Mutating a nanobody against a Hoylesella shahii bifunctional nuclease

Target, the bifunctional nuclease: MKSKIRLVFNNVAEIVGEERLGLLSLTDEEQTMELLIPCEREIKEQLTLRLKSRTVTSTLLPEVLWQMVLANTDANFEIIIDDIVDSQYRVLLYNTLTLQPTKLRASDAVLLSIIGNIPIYVETSLMARQATPFKKNSMGASLPINVLDDKLIEEALAKAIKHENYELASRINEEIKRRKDKLK

Starting nanobody (both chains numbered sequentially): QLQLQESGPGLVKPSETLSLTCTVSGGSVVGPIFGLGWIRQPPGKGLEWIGDIDYNGKSNYNPSLENRVTISVDTSKNQFSLKLSSVTAADTAVYYCARLGPLGGFIFFLQVRGQGTLVTVSS

Predicted structure:
């Protein structure tokens, strides 16, 4: 039986100099550790809308479909983040009656969790590898580069070289190489 | 809850020094202040990192600005400041003080920011 940690949605943030993506912040319940998840701008906007008001979204398609699901089952649902595959978090939606997992995007899982009040968890060892201290800030405590998309990882490499941070550039190059080797 | 507020002149003449102050409440500039710094957004463009300062007093600056920029802390007033010398029209922007979270390789995300203040460089 895999152990898991309950997560709480904290915020959606802007990435400085990058308009394609936002950054989802999820914390443990004690607000000591933070898991940061890149998301598409569209999902950032949809999350922001629901944080302002639930009444204006109640007739939107995701809410309507979720209500139809609830009307047709007594099942409880859970979401678990349990892996990183191809630089993206693997996320599973479980129906607790059927035990059948459904894969979905991490950003969509967070949106659905907000819409349906569905608990979100992360596998404990994954949290240990990927999370950073919450409310602490350190220039040396980088977010894991293994979840940056190809555009961002190339930008990070270029900036590390421009700043003559060749140790960091080497670490970024190792991740880029790992991605290329995986494609072969 | 950490709150940040910018203050300073909204108009600066070319070749002069732009000077802004960020007042911090709900937290302290005494001790660890990792990620407190300055960003700006020129008209019609994206956010640009200017620099930040840590509790040891070490400043980290955007290399494109580092010859003109100074960030400093005033612990007695719980403030930190930006000075950008020799300004030109290209320095016209909305300036924000912010708490910045690192996202690898000098990429940052906004954890907390102020309301922003427009600084226009004009004769």
């Amino acid at each position: 039986m895999k152990s898991k940690i309950r997560l709480v949605f904290n915020n959606v943030a802007e990435i400085v100099g990058e308009e394609r993506l936002g950054l989802l912040s999820l914390t443990d319940e004690e607000q000591t550790m933070e898991l940061l998840i890149p998301c598409e701008r569209e999902i950032k906007e949809q999350l922001t809308l629901r944080l302002k008001s639930r009444t204006v979204t109640s007739t939107l398609l995701p809410e309507v479909l979720w209500q139809m699901v609830l009307a047709n089952t007594d099942a409880n649902f859970e979401i678990i983040i349990d892996d990183i595959v191809d630089s993206q978090y693997r996320v599973l939606l479980y129906n607790t009656l059927t035990l059948q997992p459904t894969k979905l995007r991490a950003s969509d899982a967070v949106l659905l969790s907000i819409i349906g009040n569905i608990p979100i968890y992360v596998e404990t060892s994954l949290m240990a590898r990927q999370a950073t201290p919450f409310k602490k800030n350190s220039m040396g405590a980088s977010l894991p580069i293994n979840v940056l998309d190809d555009k961002l990882i190339e930008e990070a490499l270029a900036k590390a070289i421009k700043h003559e941070n060749y140790e960091l550039a080497s670490r970024i190059n190792e991740e880029i190489k790992r991605r290329k080797d995986k494609l072969k | 809850q950490l709150q940040l507020q910018e203050s300073g002149p909204g108009l600066v003449k070319p070749s002069e020094t732009l000077s802004l102050t960020c007042t911090v409440s709900g937290g302290s500039v005494v001790g660890p202040i990792f990620g407190l710094g300055w960003i700006r957004q020129p008209p019609g463009k994206g956010l640009e990192w200017i620099g930040d300062i840590d509790y040891n007093g070490k400043s980290n600056y955007n290399p494109s600005l580092e010859n003109r920029v100074t960030i400093s802390v005033d612990t007695s007033k719980n403030q930190f400041s930006l000075k950008l010398s020799s300004v030109t029209a290209a320095d016209t922007a909305v300036y924000y003080c912010a708490r910045l979270g690192p996202l690898g390789g000098f990429i940052f995300f906004l954890q907390v920011r102020g309301q922003g203040t427009l600084v226009t460089v004009s004769s």

Every structure and binding outcome here is computed rather than measured.

1. Would dropping the nanobody's CDR3 pair G101Q and I107F mean missing a better binder? Result: No, predicted binding declines, and the starting design remains the current lead. Gly101 has no steady target contact, while Ile107 rests against target Glu155 and Ala156. The variant cannot be placed reliably, and neither mutation can be blamed alone.

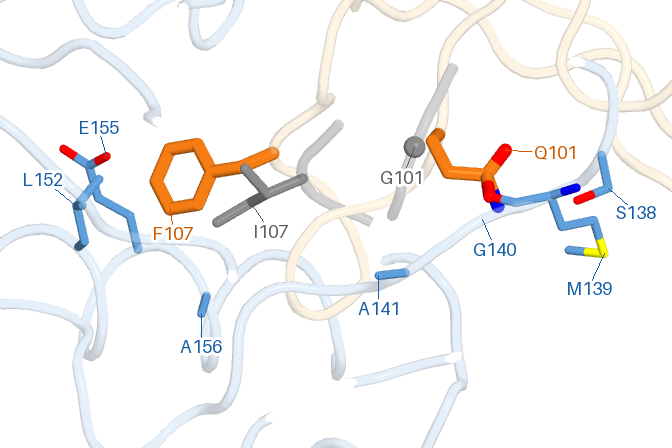
G101Q and I107F near target Met139, Glu155 and Ala156, with old side chains gray, new ones orange and target residues blue. In every panel, a dashed line is a polar contact in that particular model; a bond that most other predictions lack is treated as absent in the text.

2. Does F109I in CDR3 compromise binding? Result: Yes, predicted binding is severely compromised, so the current lead stands. Phe109 sits against the target's hydrophobic Ile15, Leu23 and Leu36. Isoleucine is also hydrophobic, but in this background it yields no dependable model to explain the loss.

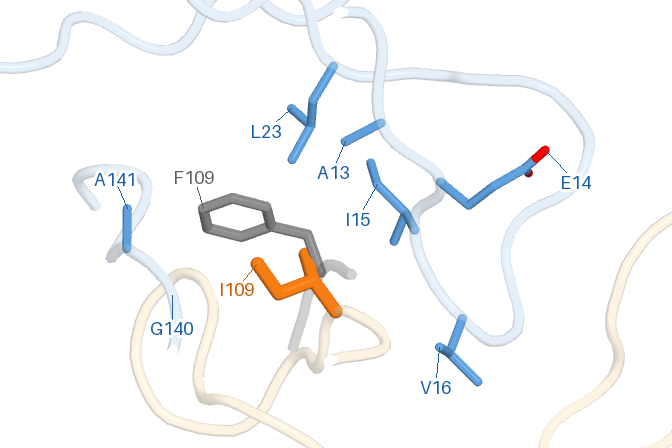
F109I near target Ile15, Val16 and Leu23.

3. Does the variant with D52G in CDR2 and G101S in CDR3 gain or lose affinity? Result: It loses much of its predicted affinity and is set aside. Neither original residue contacts the target steadily, and the variant's placement is uncertain, so the contacts offer no explanation.

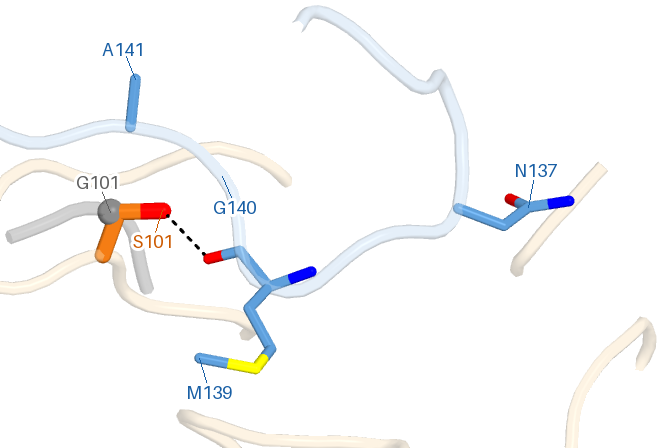
G101S near target Asn137, Met139, Gly140 and Ala141.

4. Is binding gained or reduced with Q111N in CDR3? Result: Sharply reduced in the prediction, so Gln111 stays. It only grazes target Glu34, yet shortening its side chain by one carbon leaves no trustworthy binding arrangement. So faint a contact does not account for the drop.

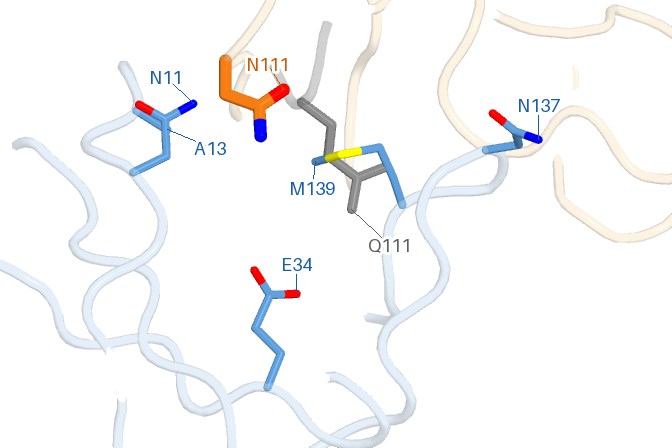
Q111N near target Asn11, Glu34 and Asn137.

5. After the CDR3 mutations P102R and G104F, does binding go down? Result: No, predicted binding goes up, and both enter the current lead. Pro102 leans on target Ala141, whereas Arg102 forms backbone hydrogen bonds with target Met139 and Ala141. Gly104 only brushes the target, whereas Phe104 reaches its hydrophobic Leu148 and Leu168. Nanobody Arg113 also gains a salt bridge to target Glu14, though some CDR3 packing is lost. Backbone pairing and nonpolar burial plausibly help, but this step cannot separate the mutations.

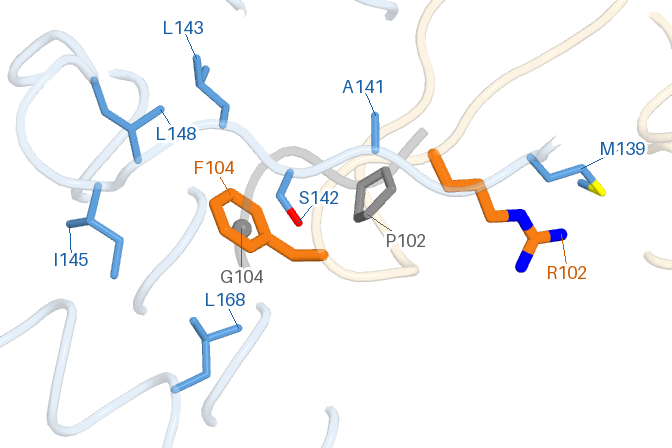
P102R and G104F near target Met139, Ala141, Leu148 and Leu168.

6. Does binding rise after F106L and F108D in CDR3? Result: No, predicted binding falls steeply, and both are discarded. Phe106 lies against target helix residues Lys159, Ala160, His163 and Leu168, and Phe108 covers target Val16. The variant has no reliable placement. Shrinking one hydrophobic side chain, putting a charge beside valine, or both could be responsible.

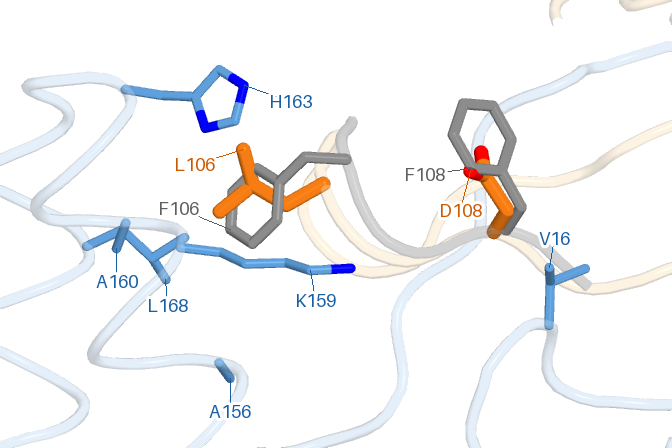
F106L and F108D near target Val16, Lys159, His163 and Leu168.

7. Would leaving out L110V in CDR3 mean missing a better binder? Result: Yes, it is predicted to bind far better and joins the current lead. Val110 keeps leucine's backbone hydrogen bond and packing with target Glu14 but no longer reaches target Val16. No added contact explains the gain. One inference is that compact, beta-branched valine suits pairing with the target's strand.

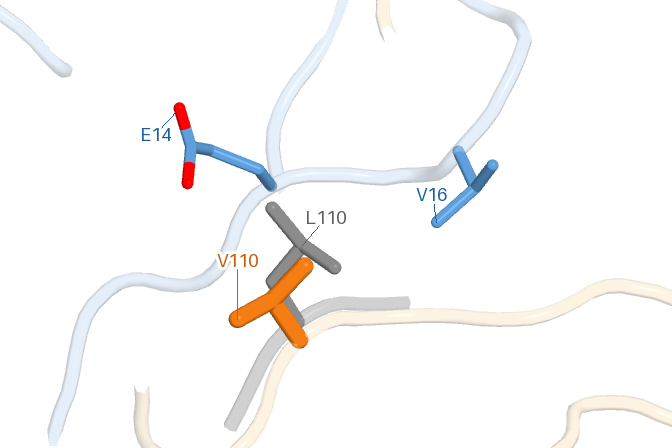
L110V beside target Glu14 and Val16.

8. Is binding compromised by F108I in CDR3? Result: No, predicted binding is about the same, and the current lead keeps Phe108. Isoleucine preserves both the backbone hydrogen bond and the packing with target Val16, suggesting that an aromatic ring is dispensable here. Nanobody framework residue Leu47 loses its contacts with target Val16 and Gly17 at no evident cost.

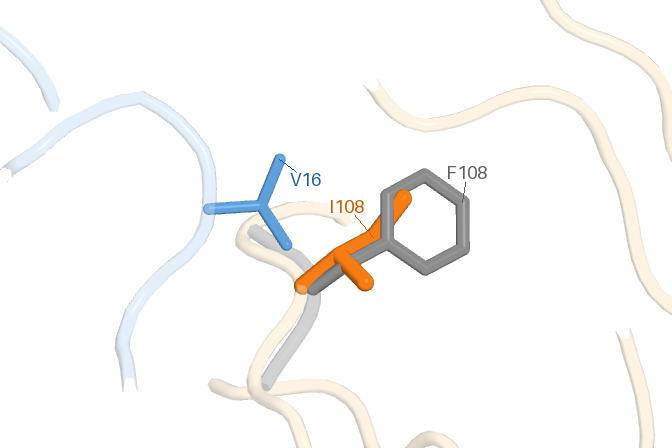
F108I beside target Val16.

9. Does the CDR3 variant with G101Q and F108P gain or lose affinity? Result: It loses predicted affinity and is not kept. Where Gly101 skims target Met139, Gln101 packs against it and hydrogen-bonds to the target backbone at Ser138 and Gly140. Pro108 retains the contacts with target Val16, while nanobody Gln111 loses its bond to target Ser138. These contacts do not readily explain the decline, though proline's rigidity may strain the loop.

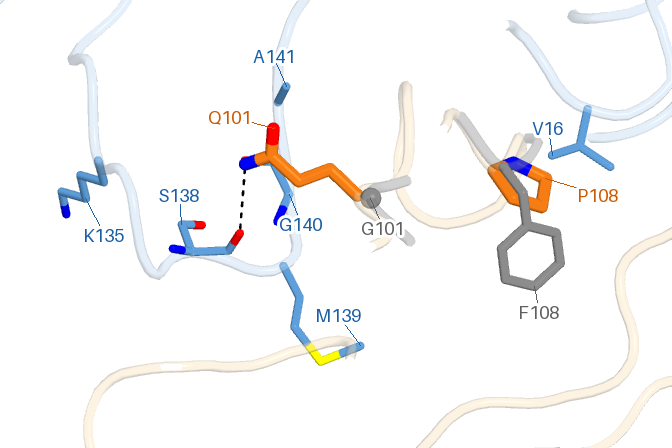
G101Q and F108P near target Val16, Ser138, Met139 and Gly140.

10. Is binding gained or reduced with R99H and Q111S in CDR3? Result: Predicted binding is reduced, leaving the current lead unchanged. His99 lacks arginine's hydrogen bond to target Asn137. Ser111 keeps its backbone bond to target Asn11 but loses glutamine's bond to target Ser138. The shorter side chains may fail to reach this target loop, although their separate costs are unknown.

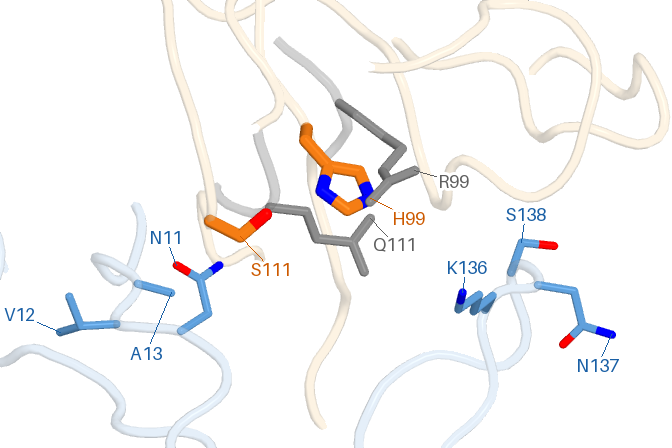
R99H and Q111S near target Asn11, Asn137 and Ser138.

11. When F109I is made in the current lead's CDR3, does binding go down? Result: No, predicted binding stays about level, and Phe109 is retained. Ile109 still meets target Ile15 and Leu23, though it loses target Ala141. The contrast with step 2 suggests that the mutations adopted since then make the smaller side chain tolerable.

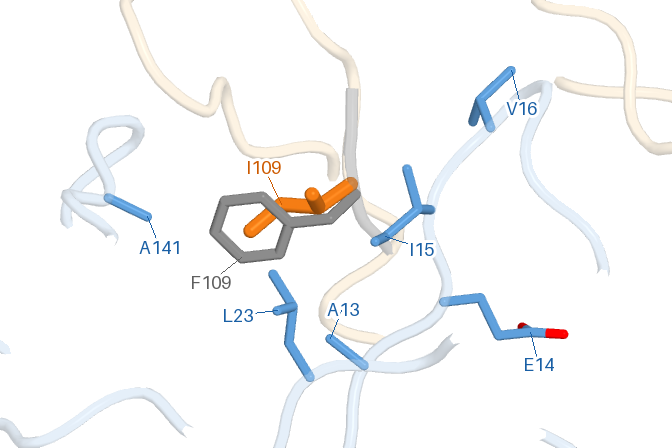
F109I near target Ile15, Leu23 and Ala141.

12. Does binding rise after G35Y in CDR1 and F108P in CDR3? Result: No, it falls in the prediction, and neither is adopted. Tyr35 packs against target Met139, which glycine hardly reaches, and Pro108 keeps the contacts with target Val16. Nanobody Phe104 gains contacts while Leu47 loses packing, so the cause is unclear. Proline is shared with step 9, making it a suspect, but it is not tested alone.

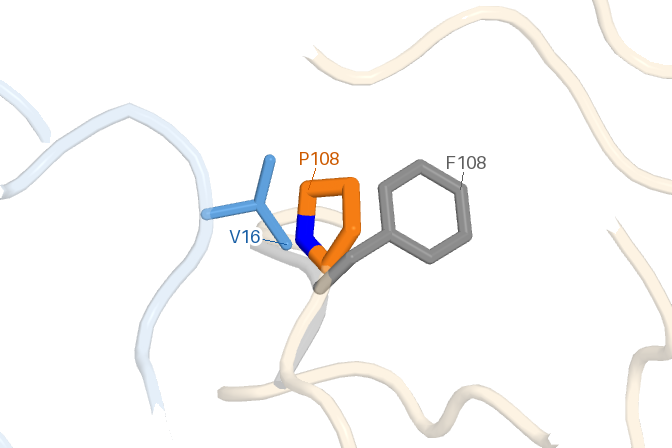
F108P beside target Val16.

13. Would skipping P32S in CDR1 and V110Y in CDR3 mean missing a better binder? Result: No, predicted binding declines greatly, and the pair is dropped. Nanobody position 32 only grazes target Asn137 either way. Tyr110 keeps the contacts with target Glu14 and reaches target Val16, as leucine does, while nanobody Phe34, Leu47 and Gln111 lose contacts. Bulk at 110 may disturb the fit, consistent with step 7, though P32S could contribute.

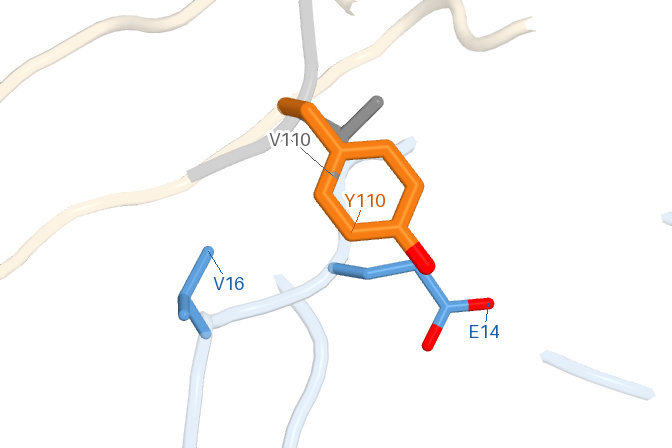
V110Y beside target Glu14 and Val16.

14. Does the CDR3 variant combining G101Q and F109I gain or lose affinity? Result: It gains greatly in predicted affinity and becomes the current lead. Unlike glycine, Gln101 hydrogen-bonds to the target backbone at Ser138 and Gly140 and lies along target Met139 to Ala141. Ile109 holds target Ile15 and Leu23 but gives up Ala141. Nanobody Phe34 and Arg99 gain bonds to the backbone of target Asn137, while nanobody Gln111 loses its bond to target Ser138. Since F109I alone is neutral in step 11, Gln101 probably drives the gain, though it may need Ile109 alongside.

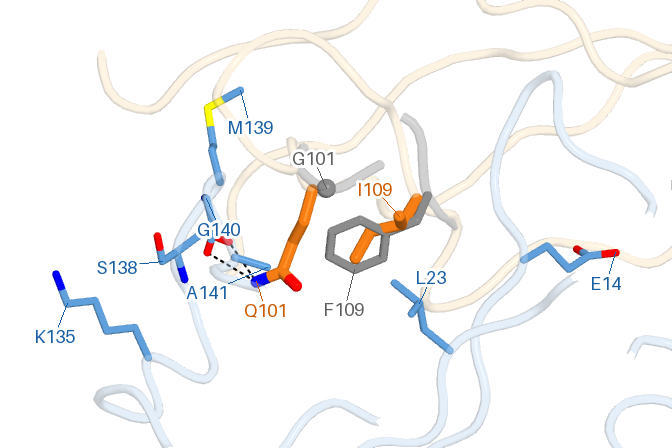
G101Q and F109I near target Leu23, Ser138, Met139 and Gly140.

15. Is binding gained or reduced with D54N in CDR2 and R102Y in CDR3? Result: Predicted binding is heavily reduced, so the current lead stands. Asn54 still touches target Met139, and Tyr102 keeps the backbone bonds to target Met139 and Ala141 while adding packing on Met139. However, nanobody Phe34 and Arg99 lose hydrogen bonds to the target's Asn137–Ser138 backbone. Either mutation may unsettle the fit against this loop.

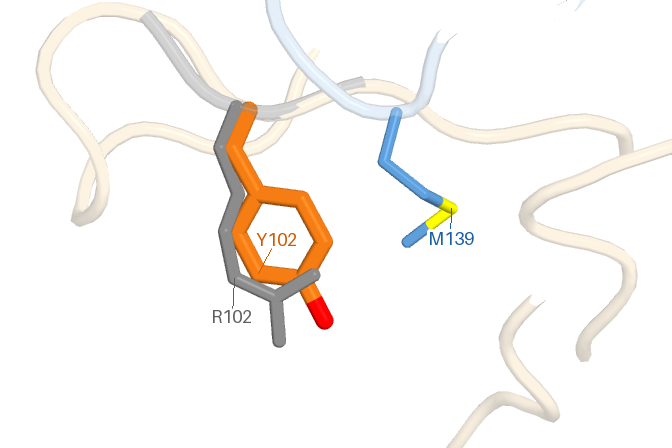
R102Y beside target Met139.

The best design comes from step 14. It carries G101Q, P102R, G104F, F109I and L110V and is predicted to bind far better than the start, with a confidently modelled interface.

Final sequence: QLQLQESGPGLVKPSETLSLTCTVSGGSVVGPIFGLGWIRQPPGKGLEWIGDIDYNGKSNYNPSLENRVTISVDTSKNQFSLKLSSVTAADTAVYYCARLQRLFGFIFIVQVRGQGTLVTVSS

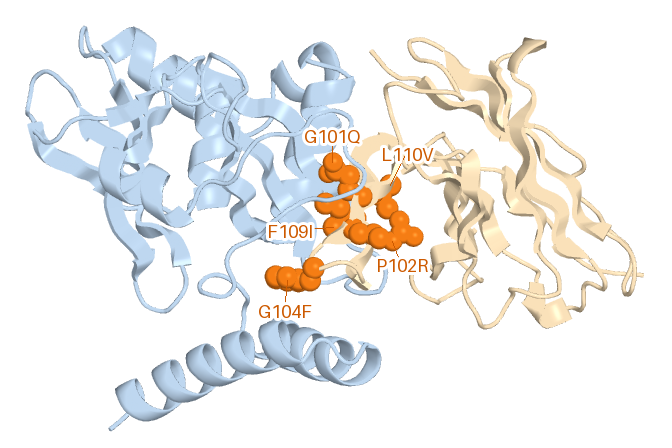
The final complex, with the target pale blue, the nanobody pale orange and the side chains that differ from the start as orange spheres.

The predictions favor a CDR3 that engages three parts of this target. Along target Glu14 to Val16, nanobody positions 108 and 110 pair backbone to backbone. Phenylalanine or isoleucine suits 108, compact valine suits 110, and framework Arg113 adds a salt bridge. Position 109 covers target Ile15 and Leu23 with a hydrophobic side chain, although isoleucine is tolerated only in the improved backgrounds.

At the target loop from Lys136 to Ala141, the models favor long polar side chains that reach its backbone, as nanobody Arg99 and Gln101 do, supported by backbone bonds from Phe34 and Arg102. Nearby, glutamine is preferred at nanobody position 111, beside target Asn11. On the surface around target Leu148, His163 and Leu168, the favored designs place aromatic rings at nanobody positions 104 and 106.

The predictions argue against shortening Gln111. With less certainty, because the mutations come in pairs, they also disfavor proline or aspartate at 108, tyrosine at 102 or 110, phenylalanine at 107, and smaller residues at 99 or 106.